User: The target is an MPN domain-containing protein from bacteria: MRLHKLKASESTGTYLVDSPVTETDILLMARQLANLRLRRGRALTSPKEVFSHLQALLADHKHEVFALLLLDSRHRVIAFQELFRGTLDGASVYPREVVKIALEYNAAAMILVHNHPSGDPEPSQADRTLTTKLQEALNLVGVRTLDHIVVGHEGCVSLAELGYL

The starting nanobody is: QVQLVESGGGLVQPGGSLRLSCAASGFTFSDYGLIWVRQAPGKGPEWIAYITDTVSRNRDDSTKGRFTISRDNAKNTLYLQMTSLKPEDTALYYCARRNWEDSKKLYRGPGTQVTVSS

Co-folded model of the target and the binder:
């Protein structure tokens, strides 16, 4: 696996760089590692297991991004799919497209993910309404919505932990 | 097994202060968000505030500015600092954690009674 400017060292879990790295390089390498770790096929058992990876992937976006973390029946990550990027409202995320992606990947479950460019991860009423709408659509095709995670600059919030799922 | 045990309640006069504690065991405390809930006689449960690893928010307008949620991960303890208490704050206060795999499952403690009266 190629990570930007990183090479695995002889010590497990450590990396070497061939040349000087900028702050942008460090952030890119962190995002690449977060994506790799999400795809390791470990079963997810708590929302915190994904928070830091999702922050690395989404926290610095200047636009609202809506994405899916697709899971198998053991809650192992199959894929991470961004659906929308730009000025988002609830009408921009269509249940039909979410269901289509779930079926294409043969997902058993998923985690809904989006960021707030403001940095405040507090879920809005629109976020909760969208979550219910998507959960209902996915339930009809046998796909469980495990959580919806809102990514901000100060941290992540799980709608499941708040009882909104 | 998940256990949550609240303490620090009692009888207090209007305008007083209390600090509630919630001792947690049976799970990796720092991995989960936690909430404070209160339930007054004849009323439904009322979410007061939540805290994750790094994010906290008050959900109840009536306690805004008076109640502060915090946690100490080293002691596996959740806190609710209450000030400027009013008679309408009289309730059973409990901490809770949801089950991530089934968010309809609620782990809560037995609660601690707070009574505000002159």
């Amino acid at each position: 696996m190629r990570l930007h400017k990183l090479k695995a060292s002889e010590s497990t879990g450590t990396y070497l760089v061939d040349s000087p790295v900028t702050e942008t390089d460090i952030l890119l390498m962190a995002r690449q590692l977060a994506n790799l770790r999400l795809r390791r096929g470990r079963a997810l058992t708590s929302p915190k297991e994904v928070f830091s990876h999702l922050q690395a992937l989404l926290a610095d976006h200047k636009h609202e991004v809506f994405a899916l973390l697709l899971l198998d029946s053991r809650h192992r990550v199959i894929a991470f799919q961004e659906l929308f990027r730009g000025t988002l409202d609830g009408a921009s995320v269509y249940p039909r497209e979410v269901v289509k992606i779930a079926l294409e990947y043969n997902a058993a479950a998923m985690i809904l993910v989006h960021n707030h460019p403001s940095g405040d991860p507090e879920p809005s009423q629109a976020d909760r309404t969208l979550t219910t709408k998507l959960q209902e659509a996915l339930n009809l095709v046998g796909v469980r919505t495990l959580d919806h995670i809102v990514v901000g600059h100060e941290g992540c919030v799980s709608l499941a932990e708040l009882g909104y799922l | 097994q998940v256990q949550l045990v609240e303490s620090g309640g009692g009888l207090v006069q209007p305008g007083g202060s209390l600090r509630l504690s919630c001792a947690a065991s049976g799970f990796t405390f720092s991995d989960y968000g936690l909430i404070w809930v209160r339930q007054a006689p004849g009323k439904g449960p009322e979410w007061i505030a939540y805290i994750t690893d790094t994010v906290s928010r008050n959900r109840d307008d009536s306690t805004k500015g008076r109640f502060t949620i915090s946690r100490d991960n080293a002691k596996n303890t959740l806190y609710l600092q209450m000030t400027s208490l009013k008679p309408e704050d009289t309730a059973l206060y409990y901490c809770a954690r949801r089950n991530w795999e089934d968010s309809k499952k609620l782990y809560r403690g037995p609660g601690t009674q707070v009574t505000v009266s002159s």

All structures and binding outcomes here are predicted, not measured. In the first trial, numbering each chain sequentially, what happens with leucine in place of the nanobody's Trp100 and tryptophan in place of its Glu101?

Expert: The pair is predicted to be harmful. In CDR3, Trp100 nestles against target residues Leu44 to Pro47, Ile111 and Leu146, and hydrogen-bonds to target Asp147. Leucine only grazes this patch. Trp101 covers much of it, perhaps compensating partly, but the bond to Asp147 and Glu101's backbone bond to target Arg144 are lost.

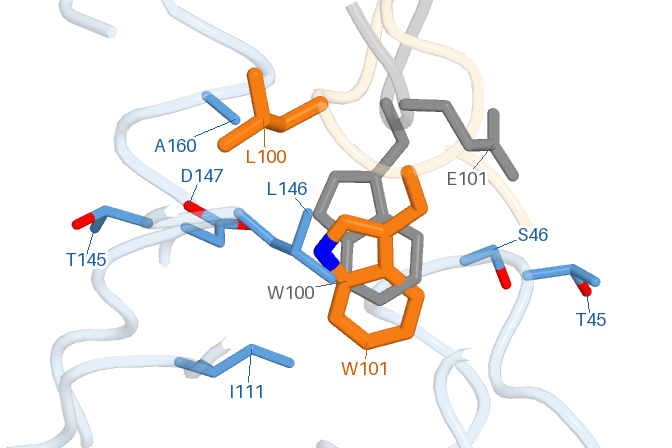
Leu100 and Trp101 near target Ile111, Leu146 and Asp147, with old side chains gray, new ones orange and target residues blue. The close-ups each come from a single predicted structure, whose polar contacts are dashed; some don't hold up in repeat predictions, and the text doesn't count them.

User: What about arginine in place of Thr54, lysine in place of Arg57 and alanine in place of Arg98?

Expert: The calculation strongly disfavors them. In CDR2, Thr54 hydrogen-bonds to target Glu154's backbone and Arg57 forms salt bridges with target Asp120 and Glu154, while CDR3's Arg98 rests against target Glu161 and Gly163. The variant cannot be placed reliably, so its contacts are unknown.

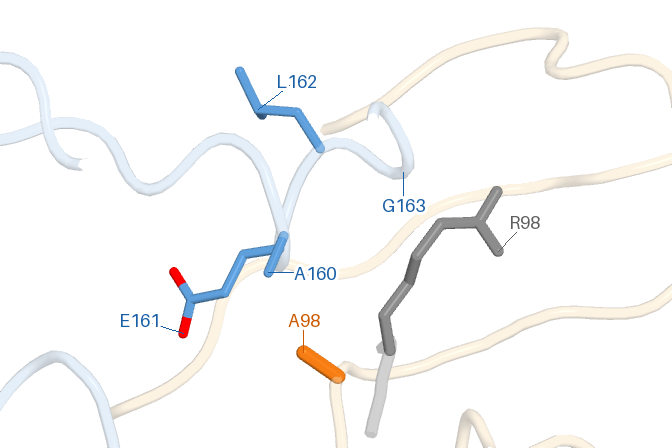
Alanine in place of Arg98, near target Glu161 and Gly163.

User: And methionine in place of Arg59, with leucine in place of Trp100?

Expert: This badly underperforms the starting design in silico, with no dependable binding geometry. It removes both the large tryptophan ring and the CDR2 arginine that hydrogen-bonds to target Tyr164, and either loss could matter.

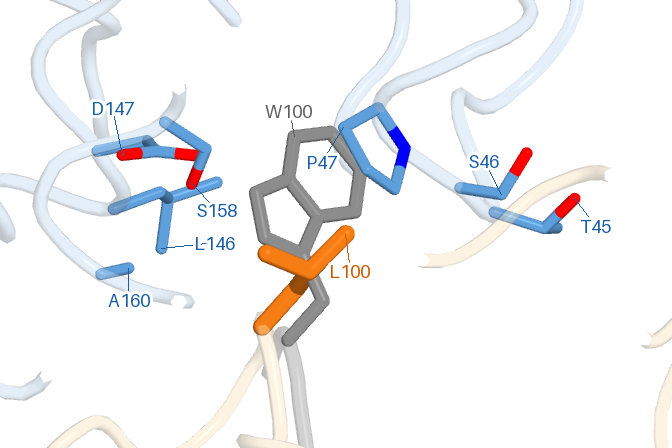
Leucine in place of Trp100, near target Pro47 and Asp147.

User: How do glutamine in place of Ser30 and aspartate in place of Asn99 fare?

Expert: They are computed to be favorable, and this design becomes the baseline. Position 30 in CDR1 keeps its backbone hydrogen bond to target Lys48, and position 99 in CDR3 has no stable target contact either way. Binder Glu101 newly meets target His75, but the contacts do not clearly explain the gain.

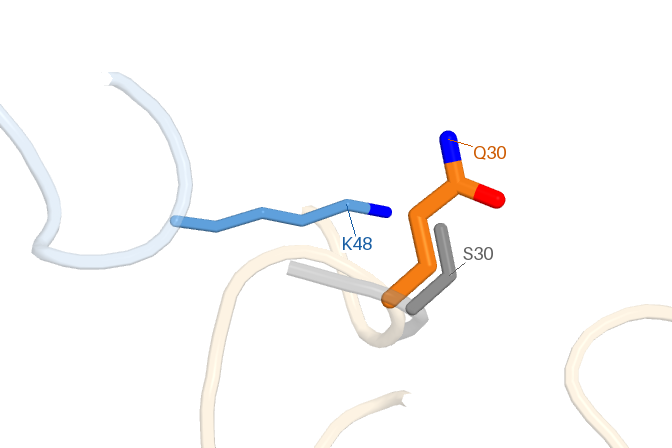
Glutamine in place of Ser30, near target Lys48.

User: What of leucine in place of Tyr32 and methionine in place of Trp100?

Expert: These mutations are predicted to be very harmful. Tyr32 in CDR1 leans on target Ser46, part of the patch Trp100 covers. No credible complex emerges, possibly because that surface needs broad aromatic rings.

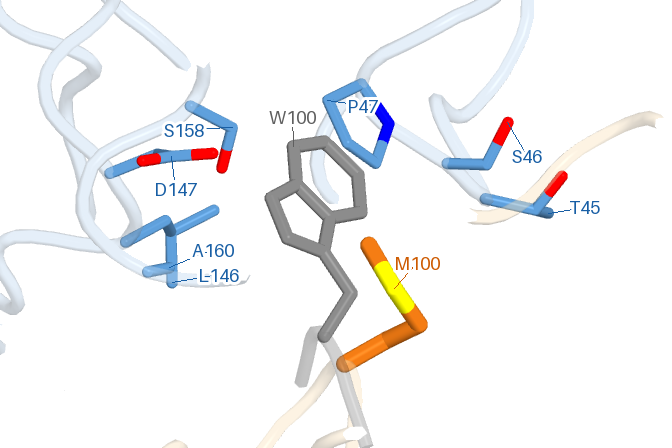
Methionine in place of Trp100, near target Ser46 and Leu146.

User: Next, leucine in place of Tyr50 and threonine in place of Ser103?

Expert: The result is computed to be highly unfavorable. Tyr50 in CDR2 covers target Val157 and Leu162 and hydrogen-bonds to target Glu122. Ser103 in CDR3 touches target Ala160 and bonds to target Leu165's backbone. The branched replacements may fit poorly, but their placement is too uncertain to tell.

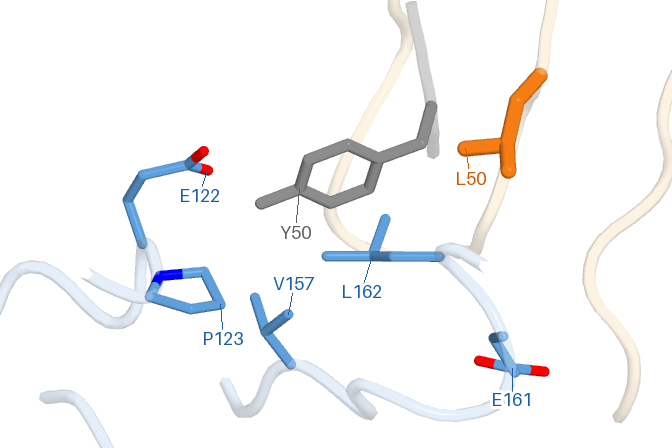
Leucine in place of Tyr50, near target Val157 and Leu162.

User: What about just arginine in place of Thr54 and lysine in place of Arg57?

Expert: They are predicted to be harmless but no better, so the baseline stays. Both positions lose their bonds to target Glu154, yet Lys57 keeps the salt bridge to target Asp120 and lies against target Pro121 and Glu122. Binder Tyr50 switches hydrogen-bond partners from target Glu122 to Ser158 and Glu161. This tolerance implicates Ala98 in the second trial, although the baseline has since changed.

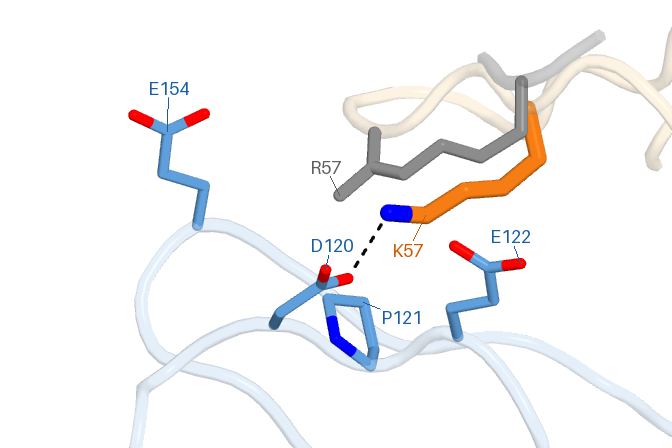
Lysine in place of Arg57, near target Asp120 and Glu154.

User: And serine in place of Asp53, histidine in place of Arg98 and lysine in place of Asp102?

Expert: This set is heavily disfavored by the calculation. Position 53 in CDR2 loses its salt bridge to target Lys48, though binder Asp31 gains one. His98 bonds to target Ala160's backbone but leaves target Gly163, and position 102 in CDR3 still only brushes target Arg144. Three charge changes arrive together, so none can be singled out.

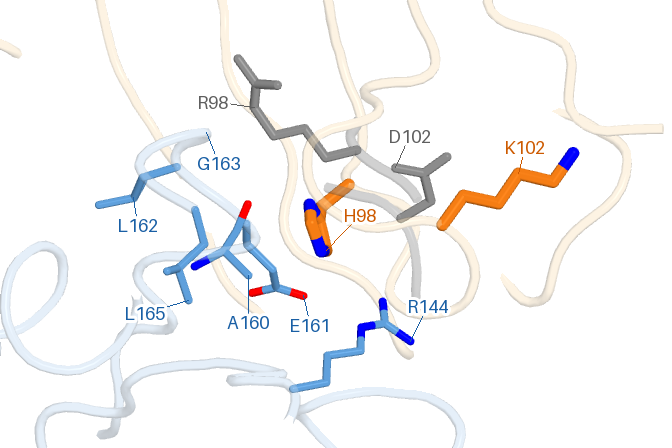
His98 and Lys102, near target Arg144, Ala160 and Glu161.

User: How about isoleucine in place of Gln30, serine in place of Arg57 and arginine in place of Trp100?

Expert: The variant severely underperforms in silico and finds no trustworthy pose. Serine cannot reproduce Arg57's salt bridges, and a charged arginine probably suits Trp100's largely nonpolar patch poorly.

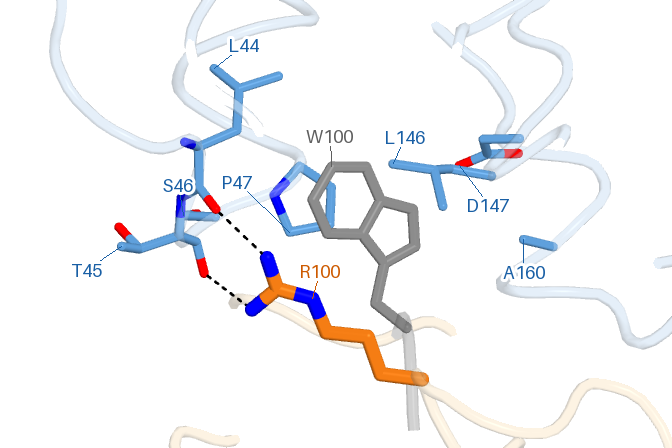
Arginine in place of Trp100, near target Leu44, Leu146 and Asp147.

User: What happens with methionine in place of both Tyr50 and Trp100?

Expert: That is predicted to be very harmful, leaving the binding geometry unresolved. Methionine is hydrophobic but lacks the flat rings and the hydrogen-bond donors that reach target Glu122 and Asp147, suggesting that greasiness alone is insufficient.

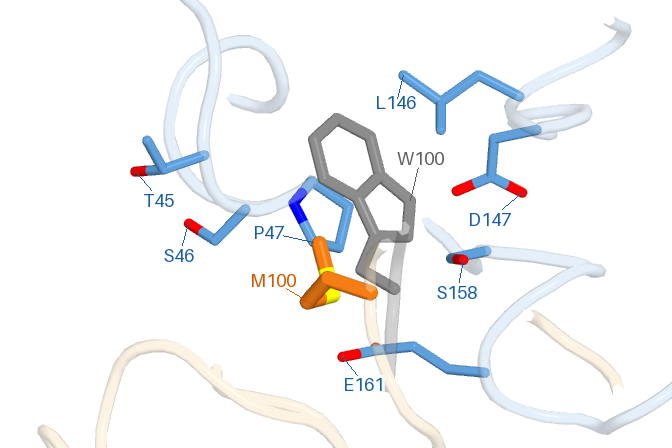
Methionine in place of Trp100, overlaid on the earlier pose near target Pro47 and Asp147.

User: And asparagine in place of Gly33, with tryptophan in place of Arg59?

Expert: The calculation strongly disfavors this pair. Gly33 in CDR1 bonds through its backbone to target Glu161, while Arg59 pairs with target Glu122 and Tyr164, despite the like charge of target Arg128 nearby. Without a reliable model of the variant, the cause stays open.

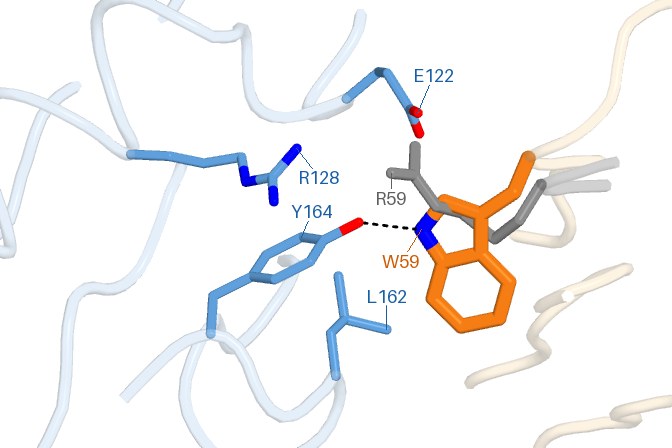
Tryptophan in place of Arg59, near target Glu122, Arg128 and Tyr164.

User: What about leucine in place of Gly33, serine in place of Asp53 and asparagine in place of Arg98?

Expert: Together they are predicted to be helpful, and all three enter the baseline. Leu33 keeps the backbone bond and adds side-chain contact with target Glu161 and Leu162. Asn98 retains arginine's contacts and adds a hydrogen bond to target Glu161's backbone. Ser53 gives up the salt bridge to target Lys48, which binder Asp31 takes over. A closer fit around Glu161 plausibly outweighs the losses, which include framework Trp47's contacts.

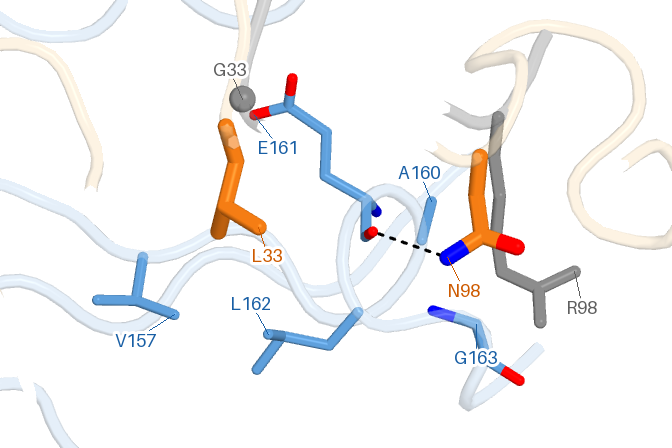
Asn98 and Leu33, near target Glu161 and Leu162.

User: Next, asparagine in place of Leu33 and serine in place of Val55?

Expert: These are computed to be highly unfavorable, and no convincing complex forms. Val55 in CDR2 sits against target Pro121, Glu154 and Gly155. Polar replacements probably weaken the nonpolar packing that it and Leu33 supply.

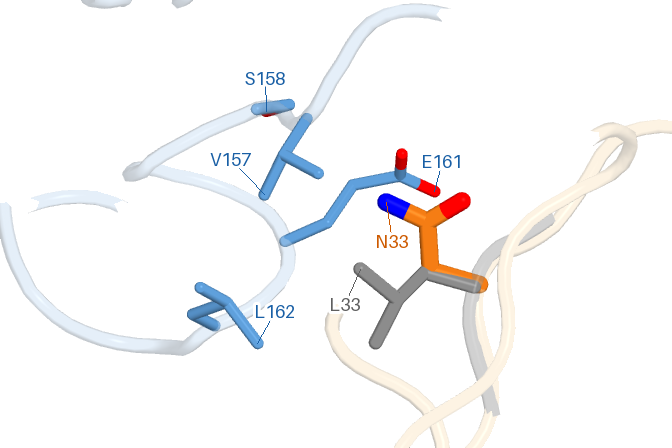
Asparagine in place of Leu33, overlaid on the earlier pose near target Glu161 and Leu162.

User: How do tryptophan in place of Thr54 and tyrosine in place of Val55 fare?

Expert: They underperform by a wide margin in silico. The small originals lie close to the target backbone at Glu154 and Gly155, where two rings may not fit, though the new pose is uncertain. Arginine is tolerated at position 54 in an earlier trial, so size there is unlikely to be the whole explanation.

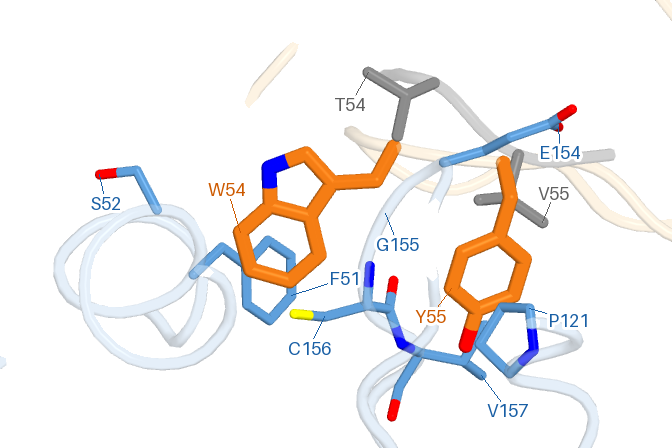
Trp54 and Tyr55, overlaid on the earlier pose near target Pro121, Glu154 and Gly155.

User: What of serine in place of Gln30 and aspartate in place of Ser53?

Expert: This double reversion outperforms the baseline in silico and replaces it. Gln30 and Ser53 hardly reach target Lys48, whereas Ser30 restores the backbone hydrogen bond and Asp53 the salt bridge. Binder Val55 also regains target Val157. This suggests that the earlier triple mutation gains despite Ser53.

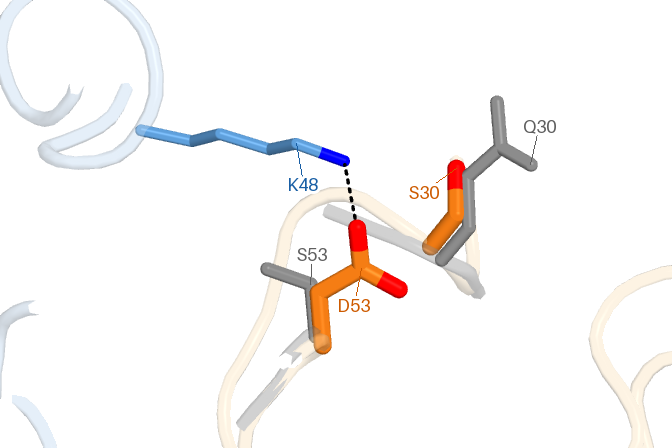
Ser30 and Asp53, near target Lys48.

User: And alanine in place of Ser56, with asparagine in place of Asp99?

Expert: The pair is predicted to be very harmful. Neither position, in CDR2 and CDR3 respectively, steadily touches the target before or after. However, binder Val55 loses target Gly155 and binder Ser103 loses target Ala160, so altered loop shape may be responsible.

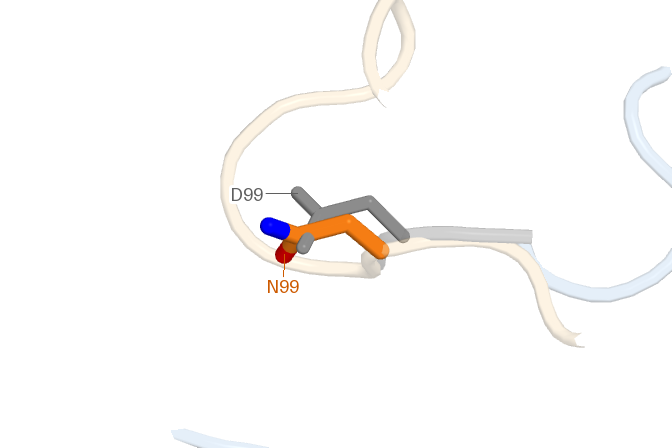
Asparagine in place of Asp99, with no target residue close enough to draw.

User: What about arginine in place of Ser30 and aspartate in place of both Ile35 and Tyr50?

Expert: They are strongly disfavored by the calculation, which yields no reliable placement. Ile35 in CDR1 skims target Glu161, and Tyr50 covers target Val157 and Leu162. Two new negative charges are probably costly beside this acidic and hydrophobic surface.

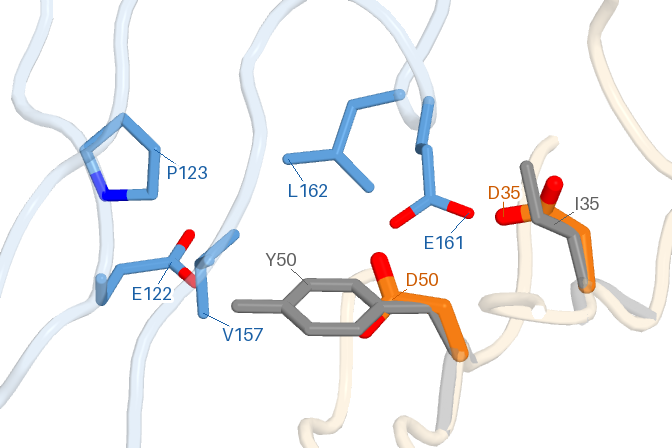
Asp50 and Asp35, overlaid on the earlier pose near target Val157, Glu161 and Leu162.

User: Which design is best overall, and what does this target want?

Expert: The best is the baseline from the fifteenth trial: QVQLVESGGGLVQPGGSLRLSCAASGFTFSDYLLIWVRQAPGKGPEWIAYITDTVSRNRDDSTKGRFTISRDNAKNTLYLQMTSLKPEDTALYYCARNDWEDSKKLYRGPGTQVTVSS

It carries leucine in place of Gly33, asparagine in place of Arg98 and aspartate in place of Asn99. It far outperforms the start in silico, with a confidently predicted interface.

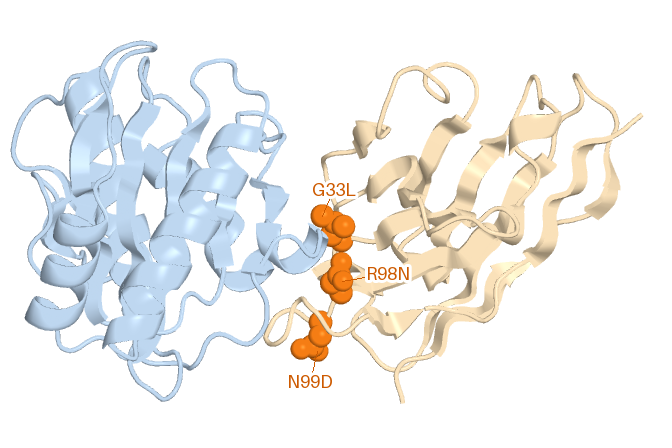
The final complex, with the target pale blue, the binder pale orange and side chains that differ from the start as orange spheres.

The predictions favor keeping two aromatic anchors: Trp100 on the target patch around Pro47, Leu146 and Asp147, and Tyr50 on target Val157 and Leu162. Around target Glu161, they favor nonpolar Leu33 together with hydrogen-bonding Asn98. They also favor complementary charges, with Asp53 facing target Lys48 and arginine or lysine at position 57 facing target Asp120, alongside a compact, hydrophobic Val55. Binder Ser56 and Asp99 appear worth keeping despite lacking steady target contacts.

The calculation disfavors combinations that strip the anchors' rings, replace binder Arg59, make positions 33 and 55 polar, or put rings at both 54 and 55. Alanine at 98 is probably also best avoided. Because every trial combines mutations, each single-position preference remains an inference.